Client: The target is a DUF4387 domain-containing protein from Bacillota, possibly just one domain of it: MAETKNIRELVDVIRSKNAGPYEITFDFIFKSFDIYEKVKASKVINERLIAELYDIAIEDVISVINYDQAKAIKATIVRPRSSGAVGETDVYGAQQHAPLLSIEVPWERSKYEED

The starting antibody Fv is: VH: EVQLVQSGAEVKKPGASVKVSCKASGYTFTSYAIYWVRQAPGQGLEWIGEIFTRSGRTNFNEKFKSRATLTVDTSTSTAYLELSSLRSEDTAVYYCARIVVLGYWGQGTLVTVSS VL: DIQMTQSPSSLSASVGDRVTITCKASQNINTDLAWFQQKPGKAPKGLIYSANILQSGVPSRFSGSGSGTDFTLTISSLQPEDFATYYCQQYNSDPLTFGQGTKVEIK

This is the structural model for those sequences.
Amino acid sequence: MAETKNIRELVDVIRSKNAGPYEITFDFIFKSFDIYEKVKASKVINERLIAELYDIAIEDVISVINYDQAKAIKATIVRPRSSGAVGETDVYGAQQHAPLLSIEVPWERSKYEED
Amino acid sequence: EVQLVQSGAEVKKPGASVKVSCKASGYTFTSYAIYWVRQAPGQGLEWIGEIFTRSGRTNFNEKFKSRATLTVDTSTSTAYLELSSLRSEDTAVYYCARIVVLGYWGQGTLVTVSS
Amino acid sequence: DIQMTQSPSSLSASVGDRVTITCKASQNINTDLAWFQQKPGKAPKGLIYSANILQSGVPSRFSGSGSGTDFTLTISSLQPEDFATYYCQQYNSDPLTFGQGTKVEIK
């Protein structure tokens, strides 16, 4: 009945960058405006989901913001410190956005889309 | 499809412990927290705690923190709730759930505590 | 802790009626509110998240509205299968808290 698509099918890229010494941002850049609007409207990318994916307190999710003109959603979190070597790996190592790759978005498939 | 299947009903005496299992299927187990909620007869829903399935880190309602233990076995995609020092007030149906965004609930496990 | 208060605690209605249930939070929870349906002897079933977004497979007669502290679940045309208890639940802050429930009885 209900169907989902994995976030990787919907984005051109998910990228991360430091937003200061204690913050990381993640940008979801969607393939089209139509896709962006559906993902935005679903509100699947929200503070509590981000907290679960990164194993952090919900208070450590600083923001989740939509940027309509860029077809983007930006999530900002307090940098997880549990594996906190200076300048090196945390739990998620070299691919800070890896947990986000498991996101499933509620999705209605068209008959004309490939299965 | 997402399913959470719980262990069967239990009858316990005051002072005993109970361990309820919750086997997940239909999604990436380590991507989502498992929440434990209970419902006493004729009462509403009460949150016990959550476990981050990737790390095993837990977050509890203070009411239960001293008596509840949450664990996971990622090789079997199974979460466990153990509640110790049982009292008659602990008689309830215990649910596991994946709540964030799309709510999926186990079928419930009746735990009866009687002398 | 954020306290969630539902009104009414119970109601009786006929098939086809418009039913409205309210939920008030003790502090601002933005739109971090979910609605669940529970039928006797069954586990809760998710209906709505983020105050107004229907979960997949939920009939369109269900709708939600509100933000901040005041929220509403509406059933536009009550059906026999809608006999149940309805709960709101906030997920803005820990601990997660639920409303006390609203029992909907079909006349």

How does it sit?

Consultant: All structures and effects here are predictions, with no measured binding behind them. Numbering is sequential along each chain; binder residues carry VH or VL, and the rest are the target's. VH covers L49, E52 and D55, on and beside a helix, and reaches S102 and P106. VL meets S42, K43 and R48, with VL D94 forming a salt bridge to R48.

Client: VH S55 and VH R57 bond to D55, VH V101 touches V44, and VL Y91 holds R48. How do VH S55->T, R57->K and V101->I with VL Y91->W change affinity?

Consultant: They probably lower it sharply. No reliable pose emerges, so contacts cannot explain why, and the parent sequence stays.

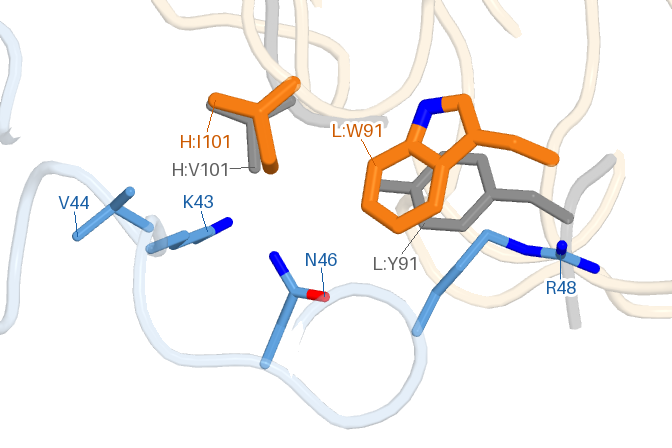
VL Y91->W and VH V101->I near K43, V44, N46 and R48, with old side chains gray, new ones orange and target residues blue. These views use one predicted model apiece and draw its polar contacts as dashes; the text goes by what most predictions agree on, which may be fewer bonds.

Client: VH V100 lies against R48, L49 and E52, and VL I53 against S42 and K43; VL N30 and VL N52 lack steady contacts. True or false: VH V100->T with VL N30->K, N52->D and I53->V would outperform the parent sequence.

Consultant: True, by prediction, and this becomes the parent sequence. VH T100 hydrogen-bonds to E52, VL V53 keeps K43, and salt bridges join VL K30 to E47 and VL D52 to K43. Matching those charges plausibly helps, though no substitution is isolated.

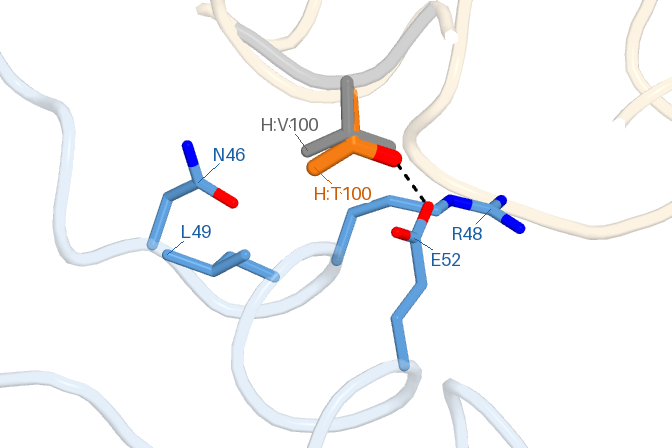
VH V100->T near R48, L49 and E52.

Client: VH R57 pairs with D55, VH L102 touches P106, VL S50 meets K43, and VL S56 grazes A2. True or false: VH R57->L and L102->V with VL S50->E and S56->W bind less tightly.

Consultant: True, in the prediction, so they are dropped. VL W56 rests on A2 and VL E50 reaches N46, but VH V102 loses P106. VH L57 only brushes D55, whose salt bridge passes to VH R54. The cause is unclear.

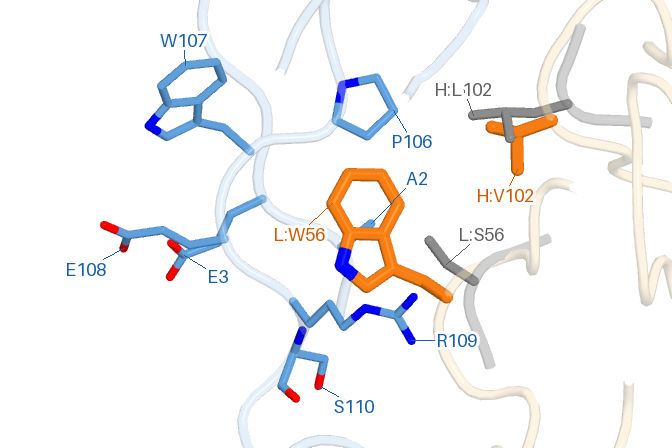
VL S56->W and VH L102->V near A2 and P106.

Client: VH Y32 touches L49, VH S55 bonds to D55, VL Y49 bonds to the S42 backbone, and VL N92 grazes R48 and I58. What is expected from VH Y32->I and S55->T with VL Y49->F and N92->Q?

Consultant: Probably greatly diminished binding, with no dependable pose, so the parent sequence stands. Phenylalanine lacks the hydroxyl for bonding to S42, and VH S55->T again accompanies a collapse, but neither is isolated.

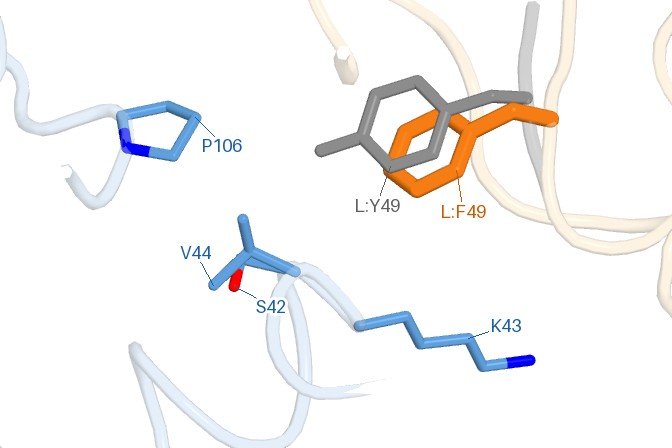
VL Y49->F near S42, K43 and V44.

Client: VH S31 bonds to S102 and VH T100 to E52, while VL S93 and VL L96 skim R48. How do VH S31->Y and T100->H with VL S93->D and L96->Q change affinity?

Consultant: They probably lower it greatly and are discarded. The placement is uncertain; histidine may be too bulky between R48 and E52.

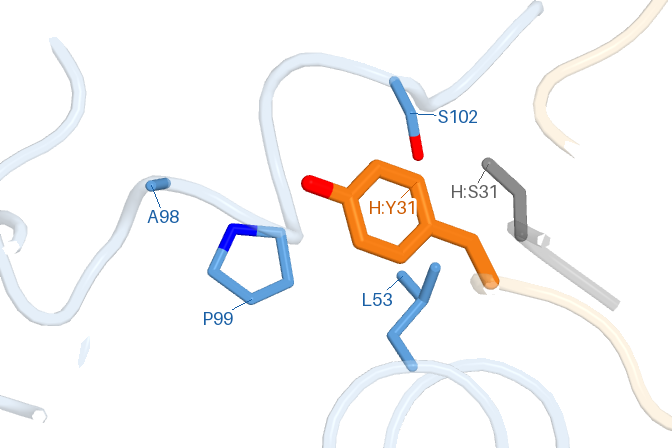
VH S31->Y near L53, P99 and S102.

Client: VH A33 sits against E52 and bonds to it through the backbone; VH R57 pairs with D55. True or false: VH A33->S and R57->M would outperform the parent sequence.

Consultant: True, as modelled, and both carry forward. VH S33 keeps alanine's contacts, VH M57 merely brushes D55, VH S55 loses its hydrogen bond, and VH E50 comes near the like-charged E52. These contacts don't explain the gain.

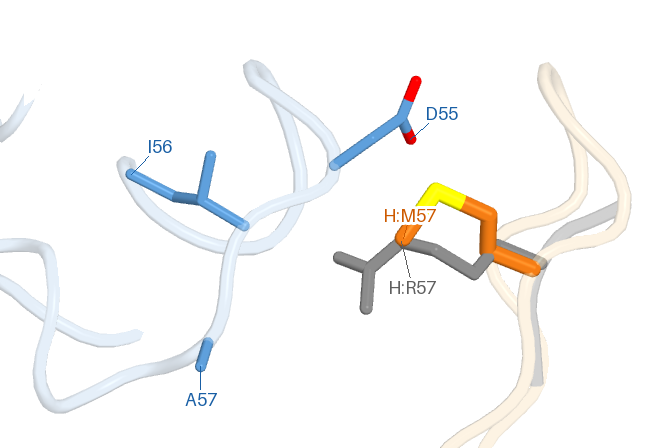
VH R57->M near D55 and I56.

Client: VH T100 bonds to E52, VH V101 touches V44, and VL N92 and VL L96 graze R48. True or false: VH T100->V and V101->R with VL N92->H and L96->K bind less tightly.

Consultant: True, far less by prediction, with no trustworthy pose; none is kept. Added positive charge near R48, or arginine beside the nonpolar V44, could be responsible.

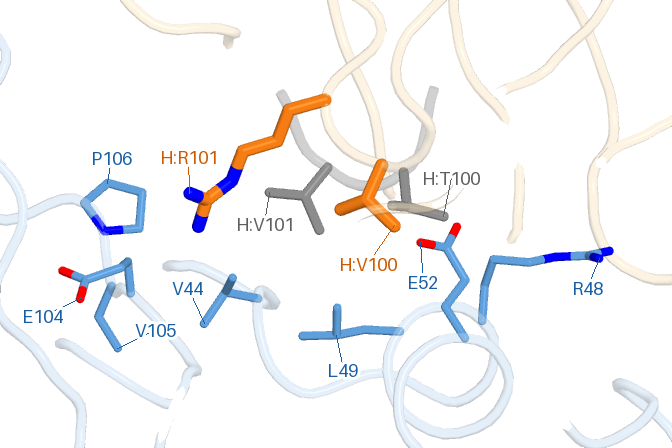
VH V101->R and T100->V laid onto the parent sequence's pose, near V44, R48, L49 and E52.

Client: VH G103 has no steady contact, VL T31 grazes K43, VL D32 sits near E47, and VL Y91 holds R48. What is expected from VH G103->A with VL T31->D, D32->N and Y91->W?

Consultant: Probably improved binding, giving a new parent sequence. VL D31 forms a salt bridge to K43, and neutral VL N32 removes a like-charge pairing with E47, both plausible benefits. VL W91 keeps tyrosine's contacts, and VH A103 makes none.

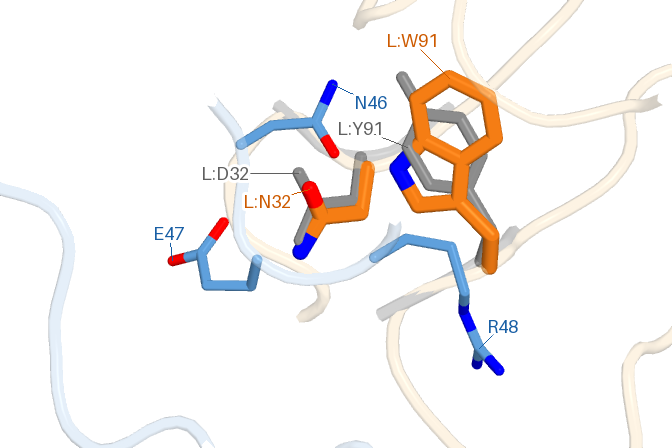
VL Y91->W and D32->N near N46, E47 and R48.

Client: VH M57 brushes D55, VH I99 has no steady contact, VH L102 touches P106, and VL W91 lies along R48. How do VH M57->R, I99->L and L102->G with VL W91->D change affinity?

Consultant: They probably raise it, and all carry forward. VH R57 regains its salt bridge and backbone bond to D55, while VH L99 and VH G102 make no steady contact. VL D91 keeps only the backbone bond to R48. Better charge matching may outweigh the lost packing.

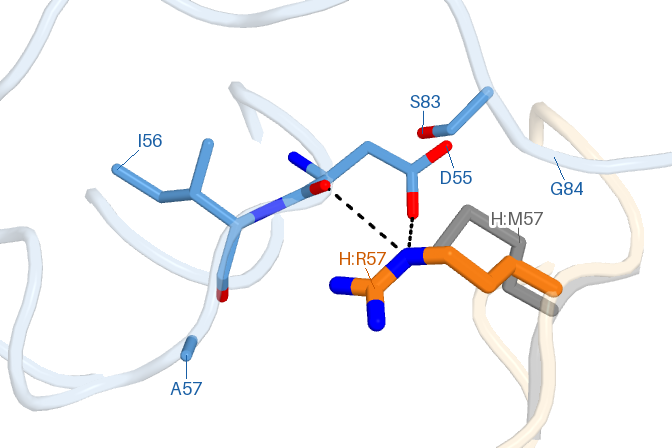
VH M57->R near D55, I56 and A57.

Client: VH F52 covers E52 and D55, VH R54 skims L53 and P99, VH T100 bonds to E52, and VL N32 grazes E47. True or false: VH F52->I, R54->G and T100->V with VL N32->Q would outperform the parent sequence.

Consultant: False; it is predicted to underperform badly and is dropped. VH I52 no longer reaches E52, VH V100 cannot hydrogen-bond to it, VH G54 loses contact, and VL Q32 touches only lightly. Uncovering E52 may be the cost.

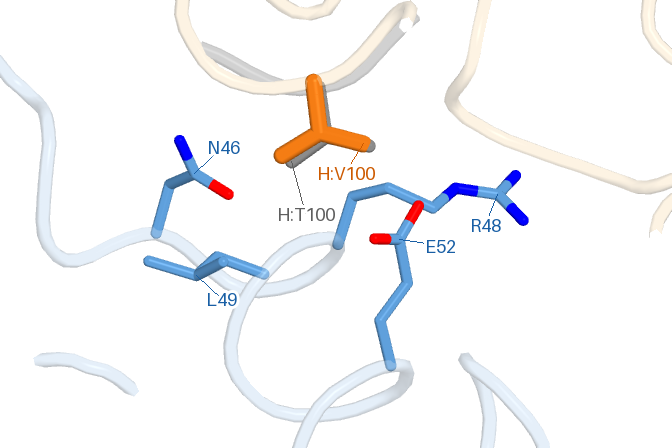
VH T100->V near R48, L49 and E52.

Client: VL S50 and VL D91 make backbone bonds to K43 and R48, respectively. True or false: VL S50->Y and D91->Q bind less tightly.

Consultant: True, as computed, so neither stays. VL Y50 reaches N46 but loses the K43 bond. VL Q91 keeps its bond but removes a negative charge near R48. Either loss could matter.

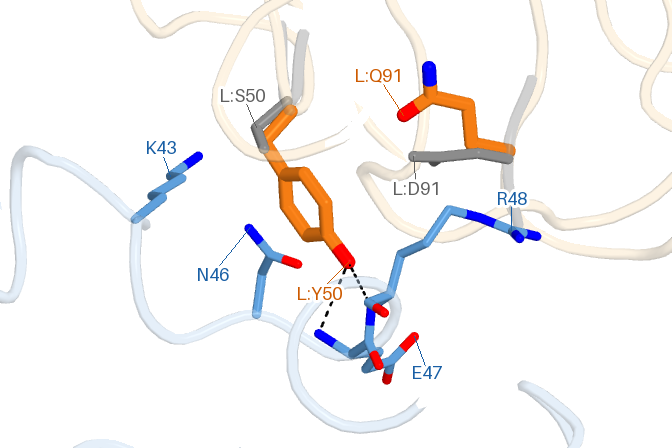
VL S50->Y and D91->Q near K43, N46 and R48.

Client: VH S33 meets E52, VH G102 lacks steady contact, VL D31 pairs with K43, and VL D91 bonds to R48. What is expected from VH S33->A and G102->L with VL D31->T and D91->Y?

Consultant: Probably much diminished binding, so these reversions are rejected. Packing against P106 and R48 returns, and VH A33 keeps its contacts, but K43 loses its salt bridge with VL D31 and its bond with VL S50. That suggests polar pairing matters more here than extra bulk.

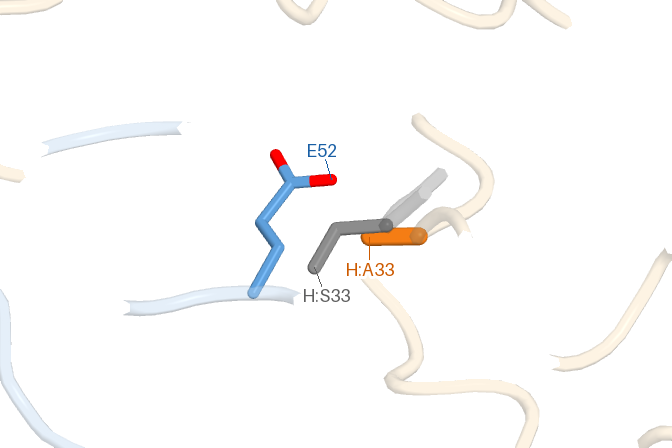
VH S33->A beside E52.

Client: VH S31 bonds to S102, VH F52 covers E52 and D55, VH R57 pairs with D55, and VL D31 with K43. How do VH S31->Y, F52->R and R57->H with VL D31->E change affinity?

Consultant: They probably leave it about unchanged, and the parent sequence stays. VH R52 still covers E52 and takes over the D55 salt bridge, while VH H57 hydrogen-bonds to D55. VL E31 retains K43, and VH Y31 rests on S102. Preserving the charge pairs may explain the tie.

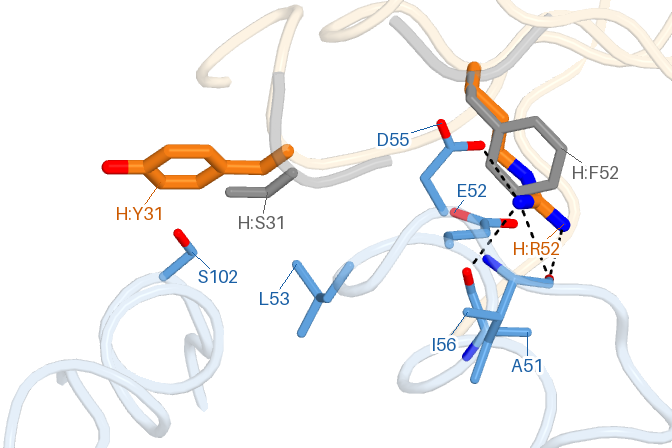
VH F52->R and S31->Y near E52, D55 and S102.

Client: VH S31 bonds to S102, VH F52 and VH T100 meet E52, and VL D52 pairs with K43. True or false: VH S31->G, F52->I and T100->P with VL D52->E would outperform the parent sequence.

Consultant: False; predicted binding falls steeply, and none is kept. VL E52 preserves the salt bridge and VH G31 grazes S102, but VH I52, VH P100 and even the unchanged VH S33 lose the target's E52. Proline may distort the loop that helps enclose it.

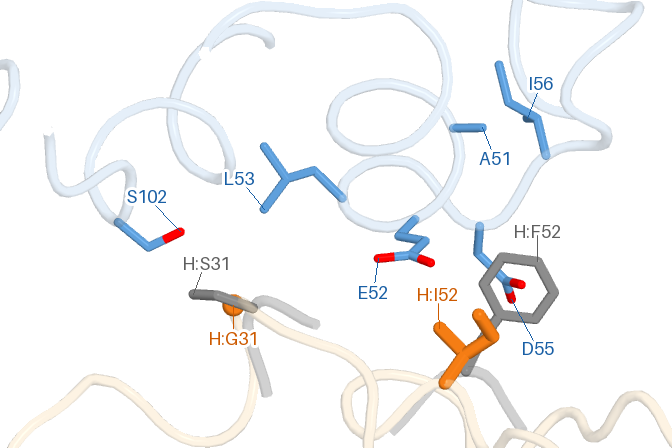
VH F52->I and S31->G near E52, D55 and S102.

Client: VH Y35 bonds to E52, VH V101 touches V44 and L49, VL S50 holds K43, and VL D91 holds R48. True or false: VH Y35->H and V101->S with VL S50->D and D91->T bind less tightly.

Consultant: True, by prediction, so they are dropped. VH S101 and VL D50 gain hydrogen bonds to N46, and VL T91 keeps its backbone bond. Those apparently cannot offset VH H35 losing the E52 bond, VH S101 leaving L49, or the lost charge near R48.

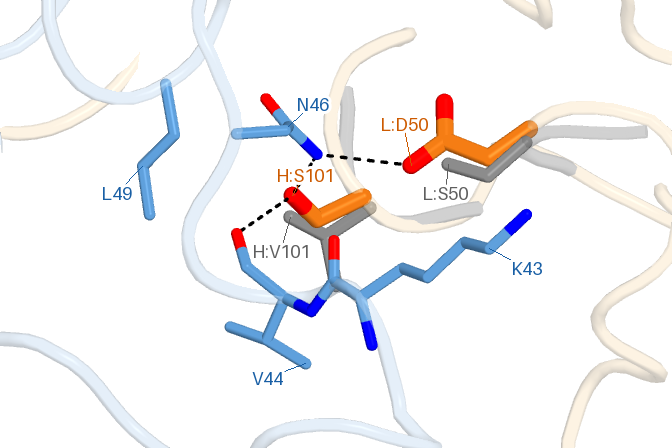
VH V101->S and VL S50->D near K43, V44, N46 and L49.

Client: VH S31 bonds to S102, and VH T100 to E52. What is expected from VH S31->I and T100->V?

Consultant: Probably unchanged binding, so the parent sequence stays. Both trade their hydrogen bonds for packing alone. Neither bond seems essential, which suggests VH T100->V was not the main problem in earlier designs.

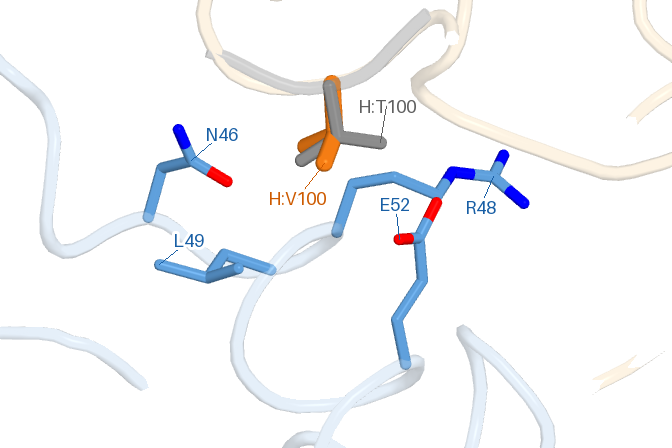
VH T100->V near R48, L49 and E52.

Client: Which design comes out best?

Consultant: The one completed by VH M57->R, I99->L and L102->G with VL W91->D. It is predicted to bind far better than the start, with a confidently modelled interface: VH: EVQLVQSGAEVKKPGASVKVSCKASGYTFTSYSIYWVRQAPGQGLEWIGEIFTRSGRTNFNEKFKSRATLTVDTSTSTAYLELSSLRSEDTAVYYCARLTVGAYWGQGTLVTVSS VL: DIQMTQSPSSLSASVGDRVTITCKASQNIKDNLAWFQQKPGKAPKGLIYSADVLQSGVPSRFSGSGSGTDFTLTISSLQPEDFATYYCQQDNSDPLTFGQGTKVEIK

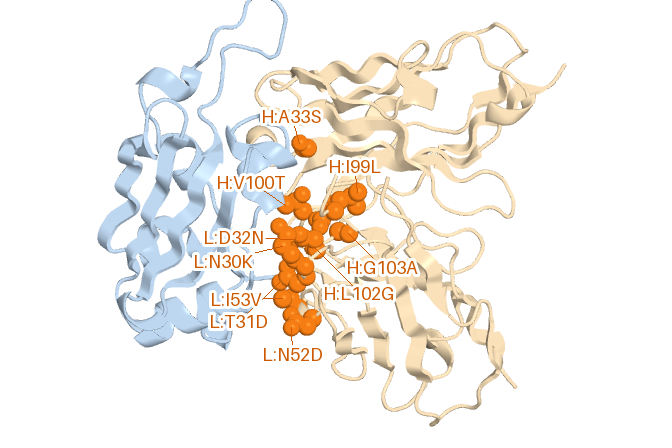
The final complex, with the target pale blue, the binder pale orange and side chains that differ from the start as orange spheres.

Client: What does this target want from a binder?

Consultant: The predictions favor matched charges around a well-covered E52. That means acids at VL 31 and VL 52 for K43, lysine at VL 30 and neutral asparagine at VL 32 for E47, and aspartates at VL 91 and VL 94 near R48. D55 suits arginine at VH 57 or VH 52, though one improved design has neither.

Around E52, they favor VH S33, VH Y35, a long or aromatic side chain at VH 52, and compact threonine or valine at VH 100. VH V101 supplies nonpolar contact with V44 and L49, and VL Y49 bonds to S42, while VH 31 tolerates variety.

They disfavor designs with isoleucine at VH 52, threonine at VH 55, histidine or proline at VH 100, or a replacement for VL S50. Those substitutions always come with others, so individual blame remains an inference.